Scientist: An arginine stands out among the mostly nonpolar side chains of this site on a bacterial selenocysteine-containing oxidoreductase.

The target reads: MERRLFFLINMAQRKMFRYVDSACEAELGFSVTQVAALLFIARHEGGLQKDLGAALALNKPAVTGLCGRMEQNGLIERRPCEQDGRASRLYLTPQGKAVLPRVMPLLTRMNASLAADFSDEELDVVVRFLNKVMDNFA

The starting minibinder reads: MSAEKKQLKIAERLLSPEEKDAIFFILFVLGNRKNANSESYAAVLKSSPISDSPEFKKAYEEFKKEN

The predicted pose of the binder on its target:
Amino acid sequence: MERRLFFLINMAQRKMFRYVDSACEAELGFSVTQVAALLFIARHEGGLQKDLGAALALNKPAVTGLCGRMEQNGLIERRPCEQDGRASRLYLTPQGKAVLPRVMPLLTRMNASLAADFSDEELDVVVRFLNKVMDNFA
Amino acid sequence: MSAEKKQLKIAERLLSPEEKDAIFFILFVLGNRKNANSESYAAVLKSSPISDSPEFKKAYEEFKKEN
């Protein structure tokens, strides 16, 4: 059994991310980044496009391109900010709102799969370990 | 405890289950980006009522003092 824990953690993270991104594309028709943007906008409707960029660590060309694609897909609507005509405010369309409840089954399936073969005691150890890693490498 | 972890623990206590699902998905995506930092995490967690809570403001001020 491989016990190079840093290697296992890295490989597990990469595999989980690829799985979720592929599932978002296959089941929802959108990238994982577009889904994350929808979730952010749902919590900050009327918020600025630049704030979405900050939240997703995207520079201005990247967040502008993302919002353009999401608007083209009918998920969001951009409106000019009255205080600064060069800034944009982001709103969900009804179609965009309809995507949100379809996201949760992906997370539920992933979490259930991770936990299915382990006791509560074993999962408590895993949680303790992962928290220790986050504390040691802060 | 890292400042990011403190912010996350406070958000966890204040969030409804639906809010947790949304925020943790965003953080999952953000965690795959090499340029993500505490400002990115704060931007994700910044919302009323979380950002207005005294606990979150205190944790964020502690983060700023440490960095």

Colleague: That is the target's R43. Every structure and outcome here is a computed prediction, with no experimental measurement behind it.

Scientist: Binder I23 rests against that arginine. What does I23A do?

Colleague: It scores below the starting design, with no reliable placement on the target. Alanine probably leaves too little side chain to support the contact.

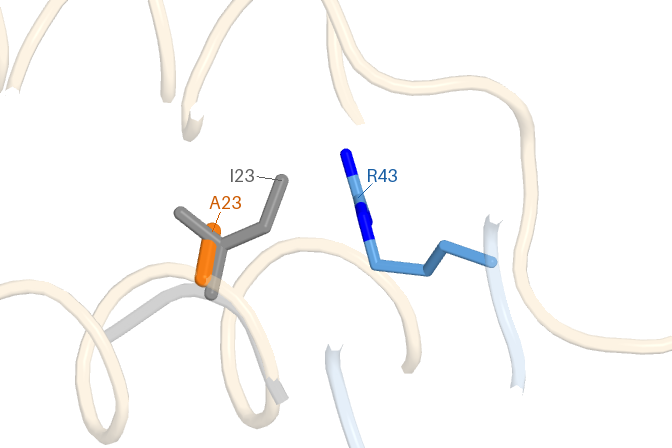
I23A beside target R43, with the old side chain gray, the new one orange and target residues blue. Here and below, any dashes link polar atoms that lie close in one sampled model; the text goes by what most predictions agree on, which may be fewer bonds.

Scientist: And E19R+A22K+F25M? Binder E19 pairs with target R43, A22 touches L39, and F25 nestles among V20, V32, V35, A36, L39 and L107.

Colleague: A large predicted loss, and the docking becomes uncertain. Positive charges near R43 and the missing aromatic ring are both plausible causes.

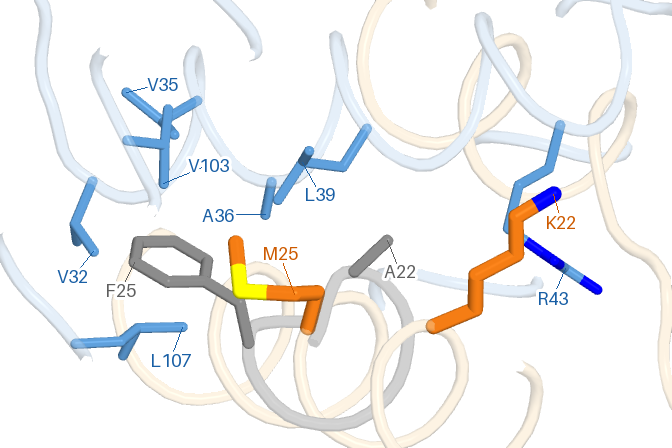
F25M and A22K, overlaid on the earlier pose, near target V32, L39, R43 and L107.

Scientist: Binder S40 only grazes target A54, A55 and A57. How about S40L?

Colleague: It scores far below the parent sequence, without a trustworthy pose. Leucine may be too bulky for that spot.

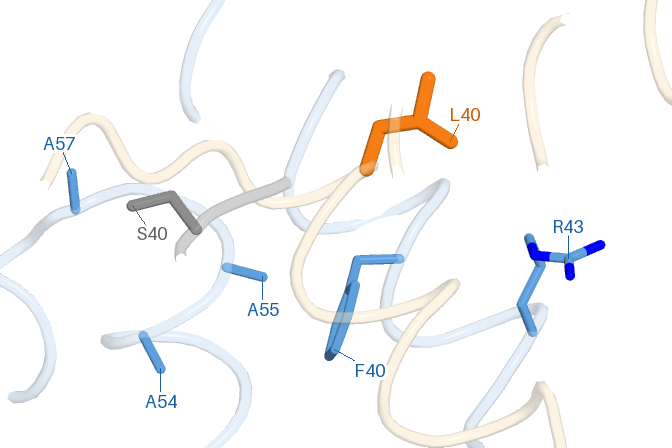
S40L, overlaid on the earlier pose, near target F40, A54, A55 and A57.

Scientist: Take E4L+K5Q+A22V. Binder E4 has no steady partner, K5 bonds to target N131 and D135, and A22 meets L39.

Colleague: A large predicted gain, so this mutant becomes the parent sequence. V22 reaches target M104 as well as L39, Q5 bonds to N131's backbone and touches M134 and D135, and L4 stays free. Elsewhere, binder D21 gains a hydrogen bond to N111, while E19's salt bridge and some packing by I26 and V29 drop out. Better nonpolar filling by valine could contribute, but no substitution is isolated.

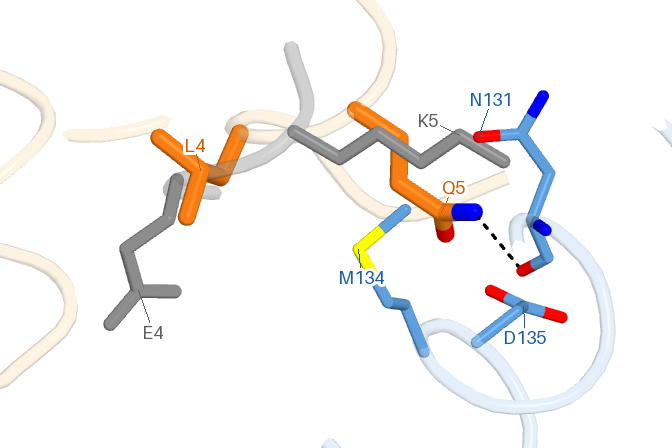
K5Q and E4L with target N131, M134 and D135.

Scientist: What about K9E+V29I+A36D? Binder K9 brushes target N131, V29 contacts target A36, and the binder's own A36 skims A57.

Colleague: It is a much poorer predicted binder, with an unresolved pose. Crowding by isoleucine or the added negative charges might be responsible.

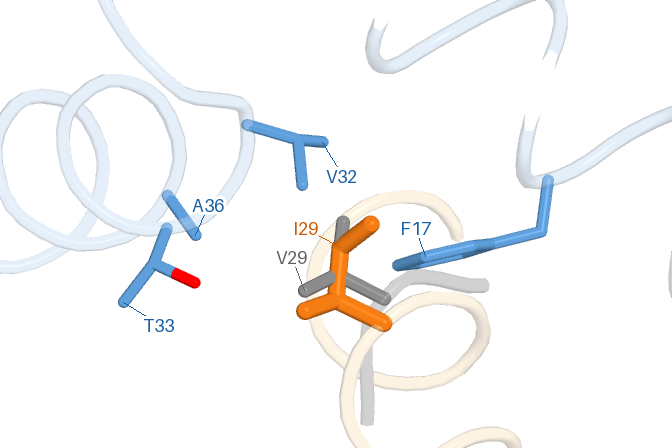
V29I among target F17, V32, T33 and A36.

Scientist: Suppose F25R replaces the binder ring sitting among target V20, V32, L39 and their neighbors?

Colleague: That is expected to hurt badly, and no dependable complex emerges. Burying a charge in a hydrophobic pocket is probably too costly.

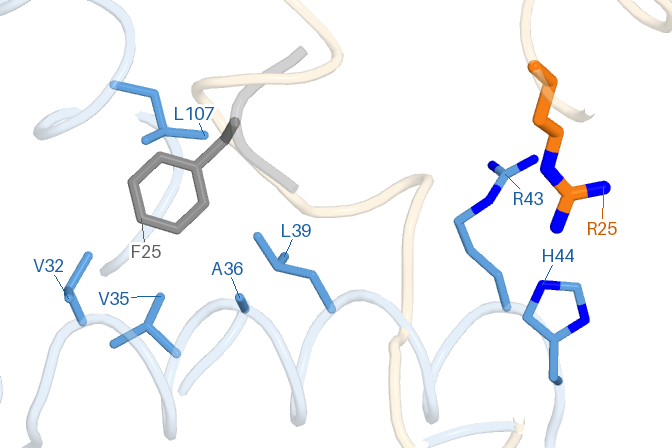
F25R, overlaid on the earlier pose, near target V32, V35, A36, L39 and L107.

Scientist: And A36L alone, where the binder's alanine lightly touches target A57?

Colleague: It scores below the parent sequence. Leucine finds no lasting partner, and binder R33 loses its contact with A57, so the extra bulk may disturb this loop.

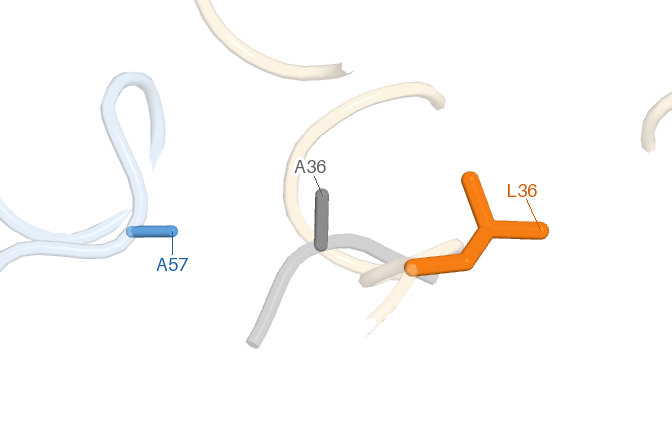
A36L near target A57.

Scientist: Binder N32 hydrogen-bonds to target Q13 and touches F17, while V44 meets A55. What happens with N32G+V44I?

Colleague: Predicted binding is essentially unchanged. Glycine hardly reaches Q13 or F17, isoleucine keeps A55, and binder Q5 loses its packing against D135. The Q13 bond looks dispensable, unless isoleucine compensates.

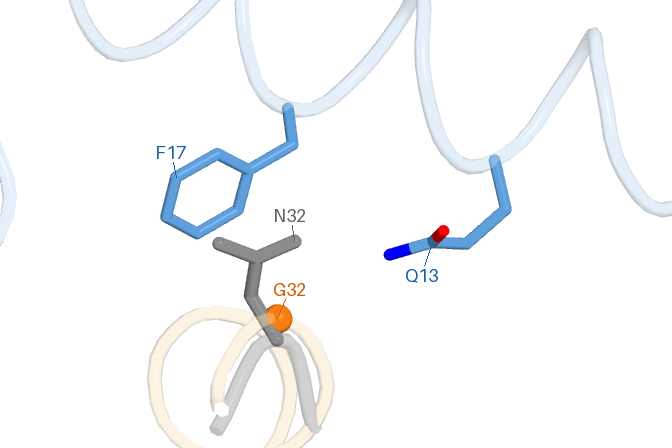
N32G beside target Q13 and F17.

Scientist: Consider E18Q+F28M+L30Y. Binder E18 touches target M104, F28 covers M16, F17 and V20, and L30 lies against L56 and A57.

Colleague: This mutant is predicted to bind far more weakly, in no well-defined position. Losing the ring beside F17 could matter, as could squeezing tyrosine against L56.

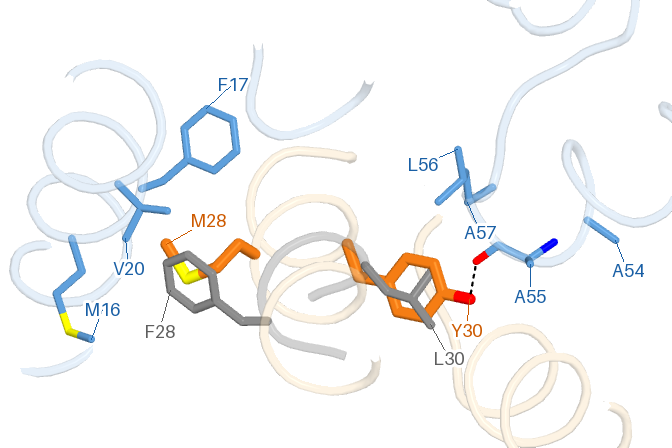
L30Y and F28M with target M16, F17, V20, L56 and A57.

Scientist: And M1V+L30T+N35I? Binder M1 grazes target D135, L30 contacts L56 and A57, and N35 brushes A57.

Colleague: A large predicted loss, with the placement in doubt. Threonine's branching may suit the helix poorly, or isoleucine may upset the loop, but the causes can't be separated.

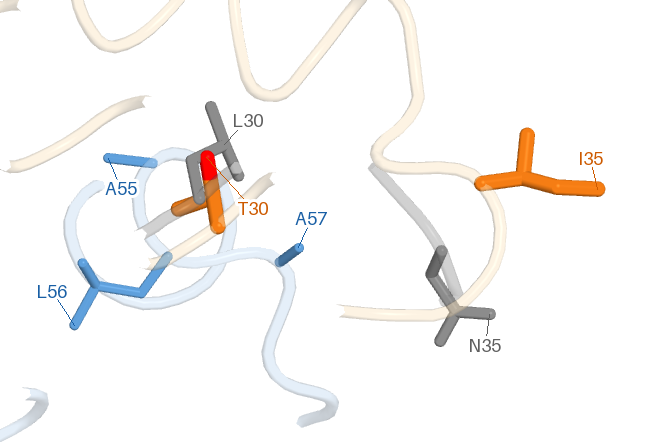
L30T and N35I near target A55, L56 and A57.

Scientist: How does F28I+N32Y+A36V fare? Binder F28 and N32 flank target F17, and A36 just reaches A57.

Colleague: It scores far below the parent sequence and has no credible pose. Both mutants lacking the F28 ring lose heavily, which suggests it matters, though each carries other substitutions.

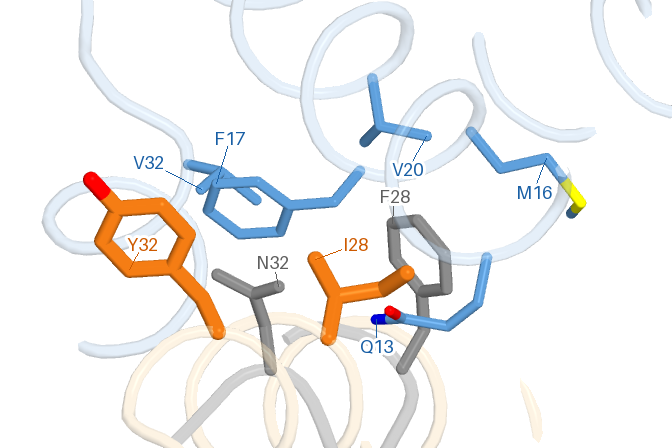
F28I and N32Y with target Q13, M16, F17 and V20.

Scientist: Binder R33 hydrogen-bonds to target T33 and leans on A57 and L58. What of R33Q?

Colleague: It is predicted to bind more tightly and becomes the parent sequence. Glutamine only skims target T33, L56, A57 and L58, so contacts don't explain the gain. Perhaps a shorter, neutral side chain is easier to accommodate.

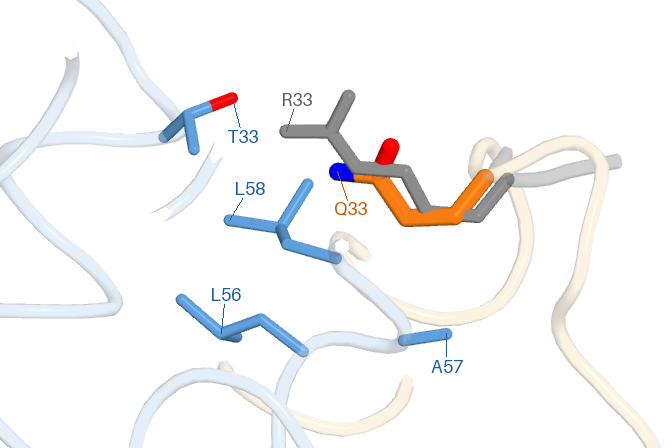
R33Q beside target T33, L56, A57 and L58.

Scientist: What about M1V alone, given methionine's faint contact with target D135?

Colleague: It scores level with the parent sequence and isn't kept. Valine is equally peripheral, and binder D21 gains a hydrogen bond to target T108. The earlier loss therefore more likely came from L30T or N35I.

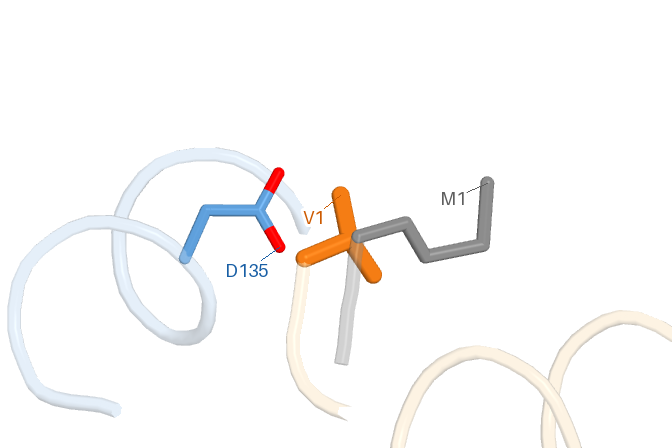
M1V near target D135.

Scientist: And Q5R+F25Y? Binder Q5 contacts target N131, M134 and D135, and F25 fills the hydrophobic pocket.

Colleague: There is no appreciable predicted change, so the parent sequence stays. Arginine forms a salt bridge with D135. Tyrosine keeps the ring's contacts and bonds to target V32's backbone, which may offset burying its hydroxyl.

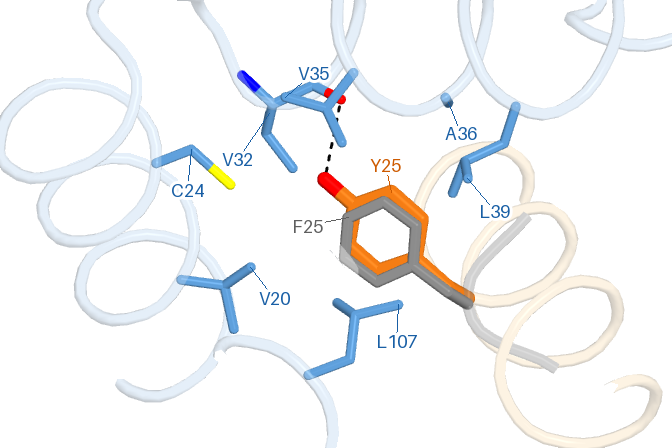
F25Y among target V20, V32, V35, A36, L39 and L107.

Scientist: Take S2D+F25W+L30F. Binder S2 brushes target D135 and A138, F25 occupies its pocket, and L30 touches L56 and A57.

Colleague: It is expected to hurt greatly, leaving the arrangement uncertain. Either larger side chain could overfill its space, and aspartate may repel D135.

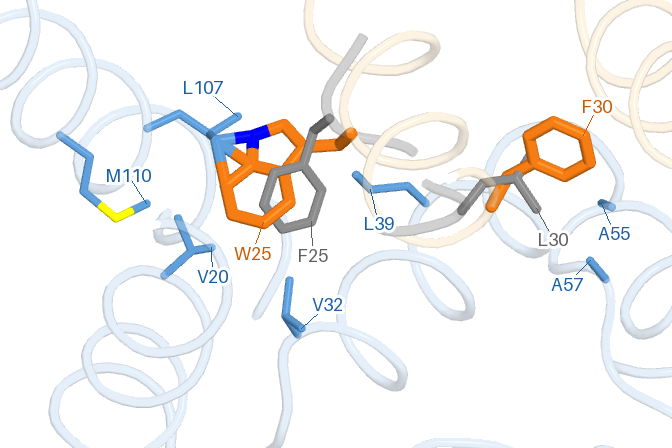
F25W and L30F near target V20, V32, L39, A57 and L107.

Scientist: What about S16P+L30A? Binder S16 has no regular target partner, and L30 again meets L56 and A57.

Colleague: This is a better predicted binder and the new parent sequence. Alanine keeps L56, while proline stays off the target. Binder V29 gains contact with target T33, Q33 settles against L58, and S40 bonds to A54's backbone. Alanine may allow closer seating, or proline may stiffen its loop.

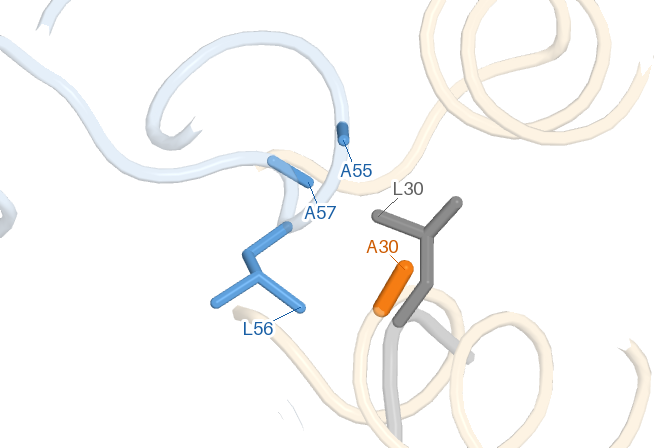
L30A beside target A55, L56 and A57.

Scientist: And K34P, at a binder loop position without steady target contact?

Colleague: It scores about the same and isn't carried forward. Proline makes no lasting contact either, and the loop apparently tolerates it.

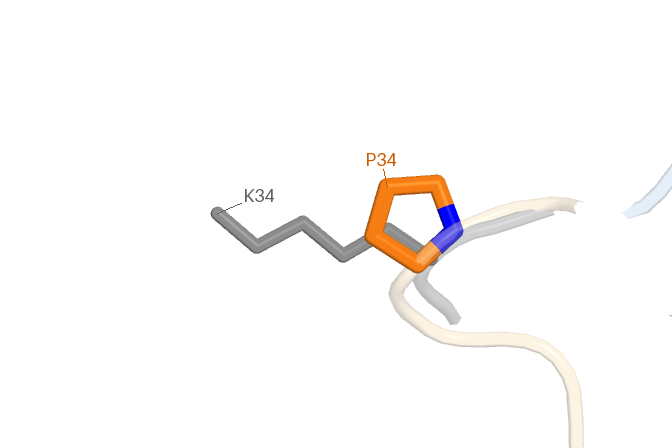
K34P, with no target residue close enough to show.

Scientist: Consider V22W+Q33N+S47Q. Binder V22 touches target L39, R43 and M104, Q33 meets A57 and L58, and S47 contacts H44.

Colleague: That gives a predicted loss. Tryptophan keeps the same partners, asparagine loses L58, and Q47 reaches target F40 while keeping a backbone bond to H44. Binder Q5 loses M134, and S40 loses A54 and A57. Added bulk may shift the binder's seating.

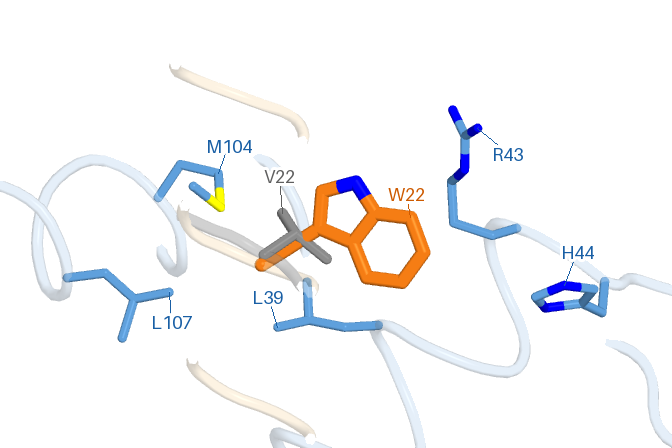
V22W among target L39, R43, H44, M104 and L107.

Scientist: Binder F63, in the fourth helix, has no steady target contact. What does F63L do?

Colleague: It is predicted to bind much more weakly. Leucine also stays off the target, while binder S40 loses its bond to A54 and Q5 gains one to N131's backbone. Those changes hardly explain the drop; the ring may support the binder's fold.

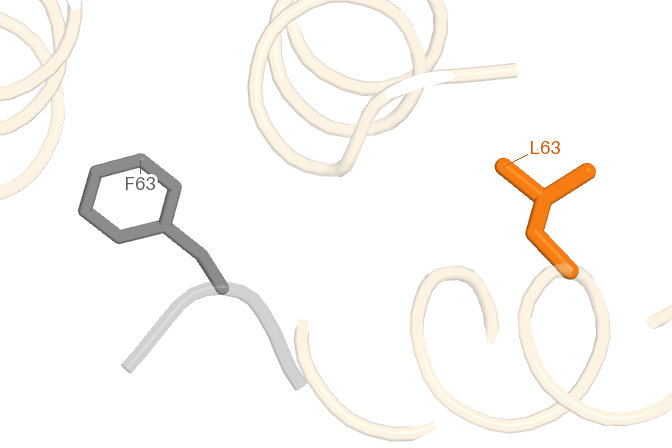
F63L, with the old binder overlaid on the new pose and no target residue close enough to show.

Scientist: Which design comes out best?

Colleague: The one carrying E4L+K5Q+S16P+A22V+L30A+R33Q. It scores far above the start, with a confidently modelled interface.

Its sequence is: MSALQKQLKIAERLLPPEEKDVIFFILFVAGNQKNANSESYAAVLKSSPISDSPEFKKAYEEFKKEN

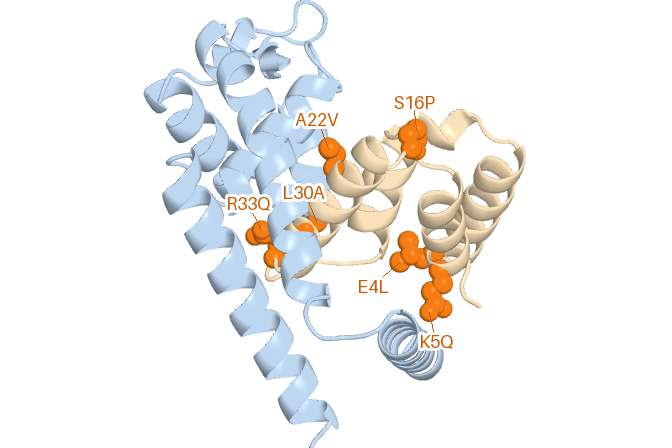
The final complex, with the target pale blue, the binder pale orange and side chains that differ from the start as orange spheres.

Scientist: So what does this target want from a binder?

Colleague: The predictions favor a hydrophobic face on the binder's second helix. Position 25 suits phenylalanine, or apparently tyrosine, in the pocket around target V32, L39 and L107. Binder F28 covers target M16, F17 and V20, while V22, I26 and V29 extend the packing. Beside target R43, the best design keeps I23 and a salt bridge from E19.

Along target A54 to L58, the predictions favor modest side chains: alanine at binder 36, serine at 40, glutamine at 33 and probably alanine at 30. They argue against charge at 25, leucine at 36 or 40, and trimming I23 or F63. Extra polar bonds alone bring no assured predicted gain.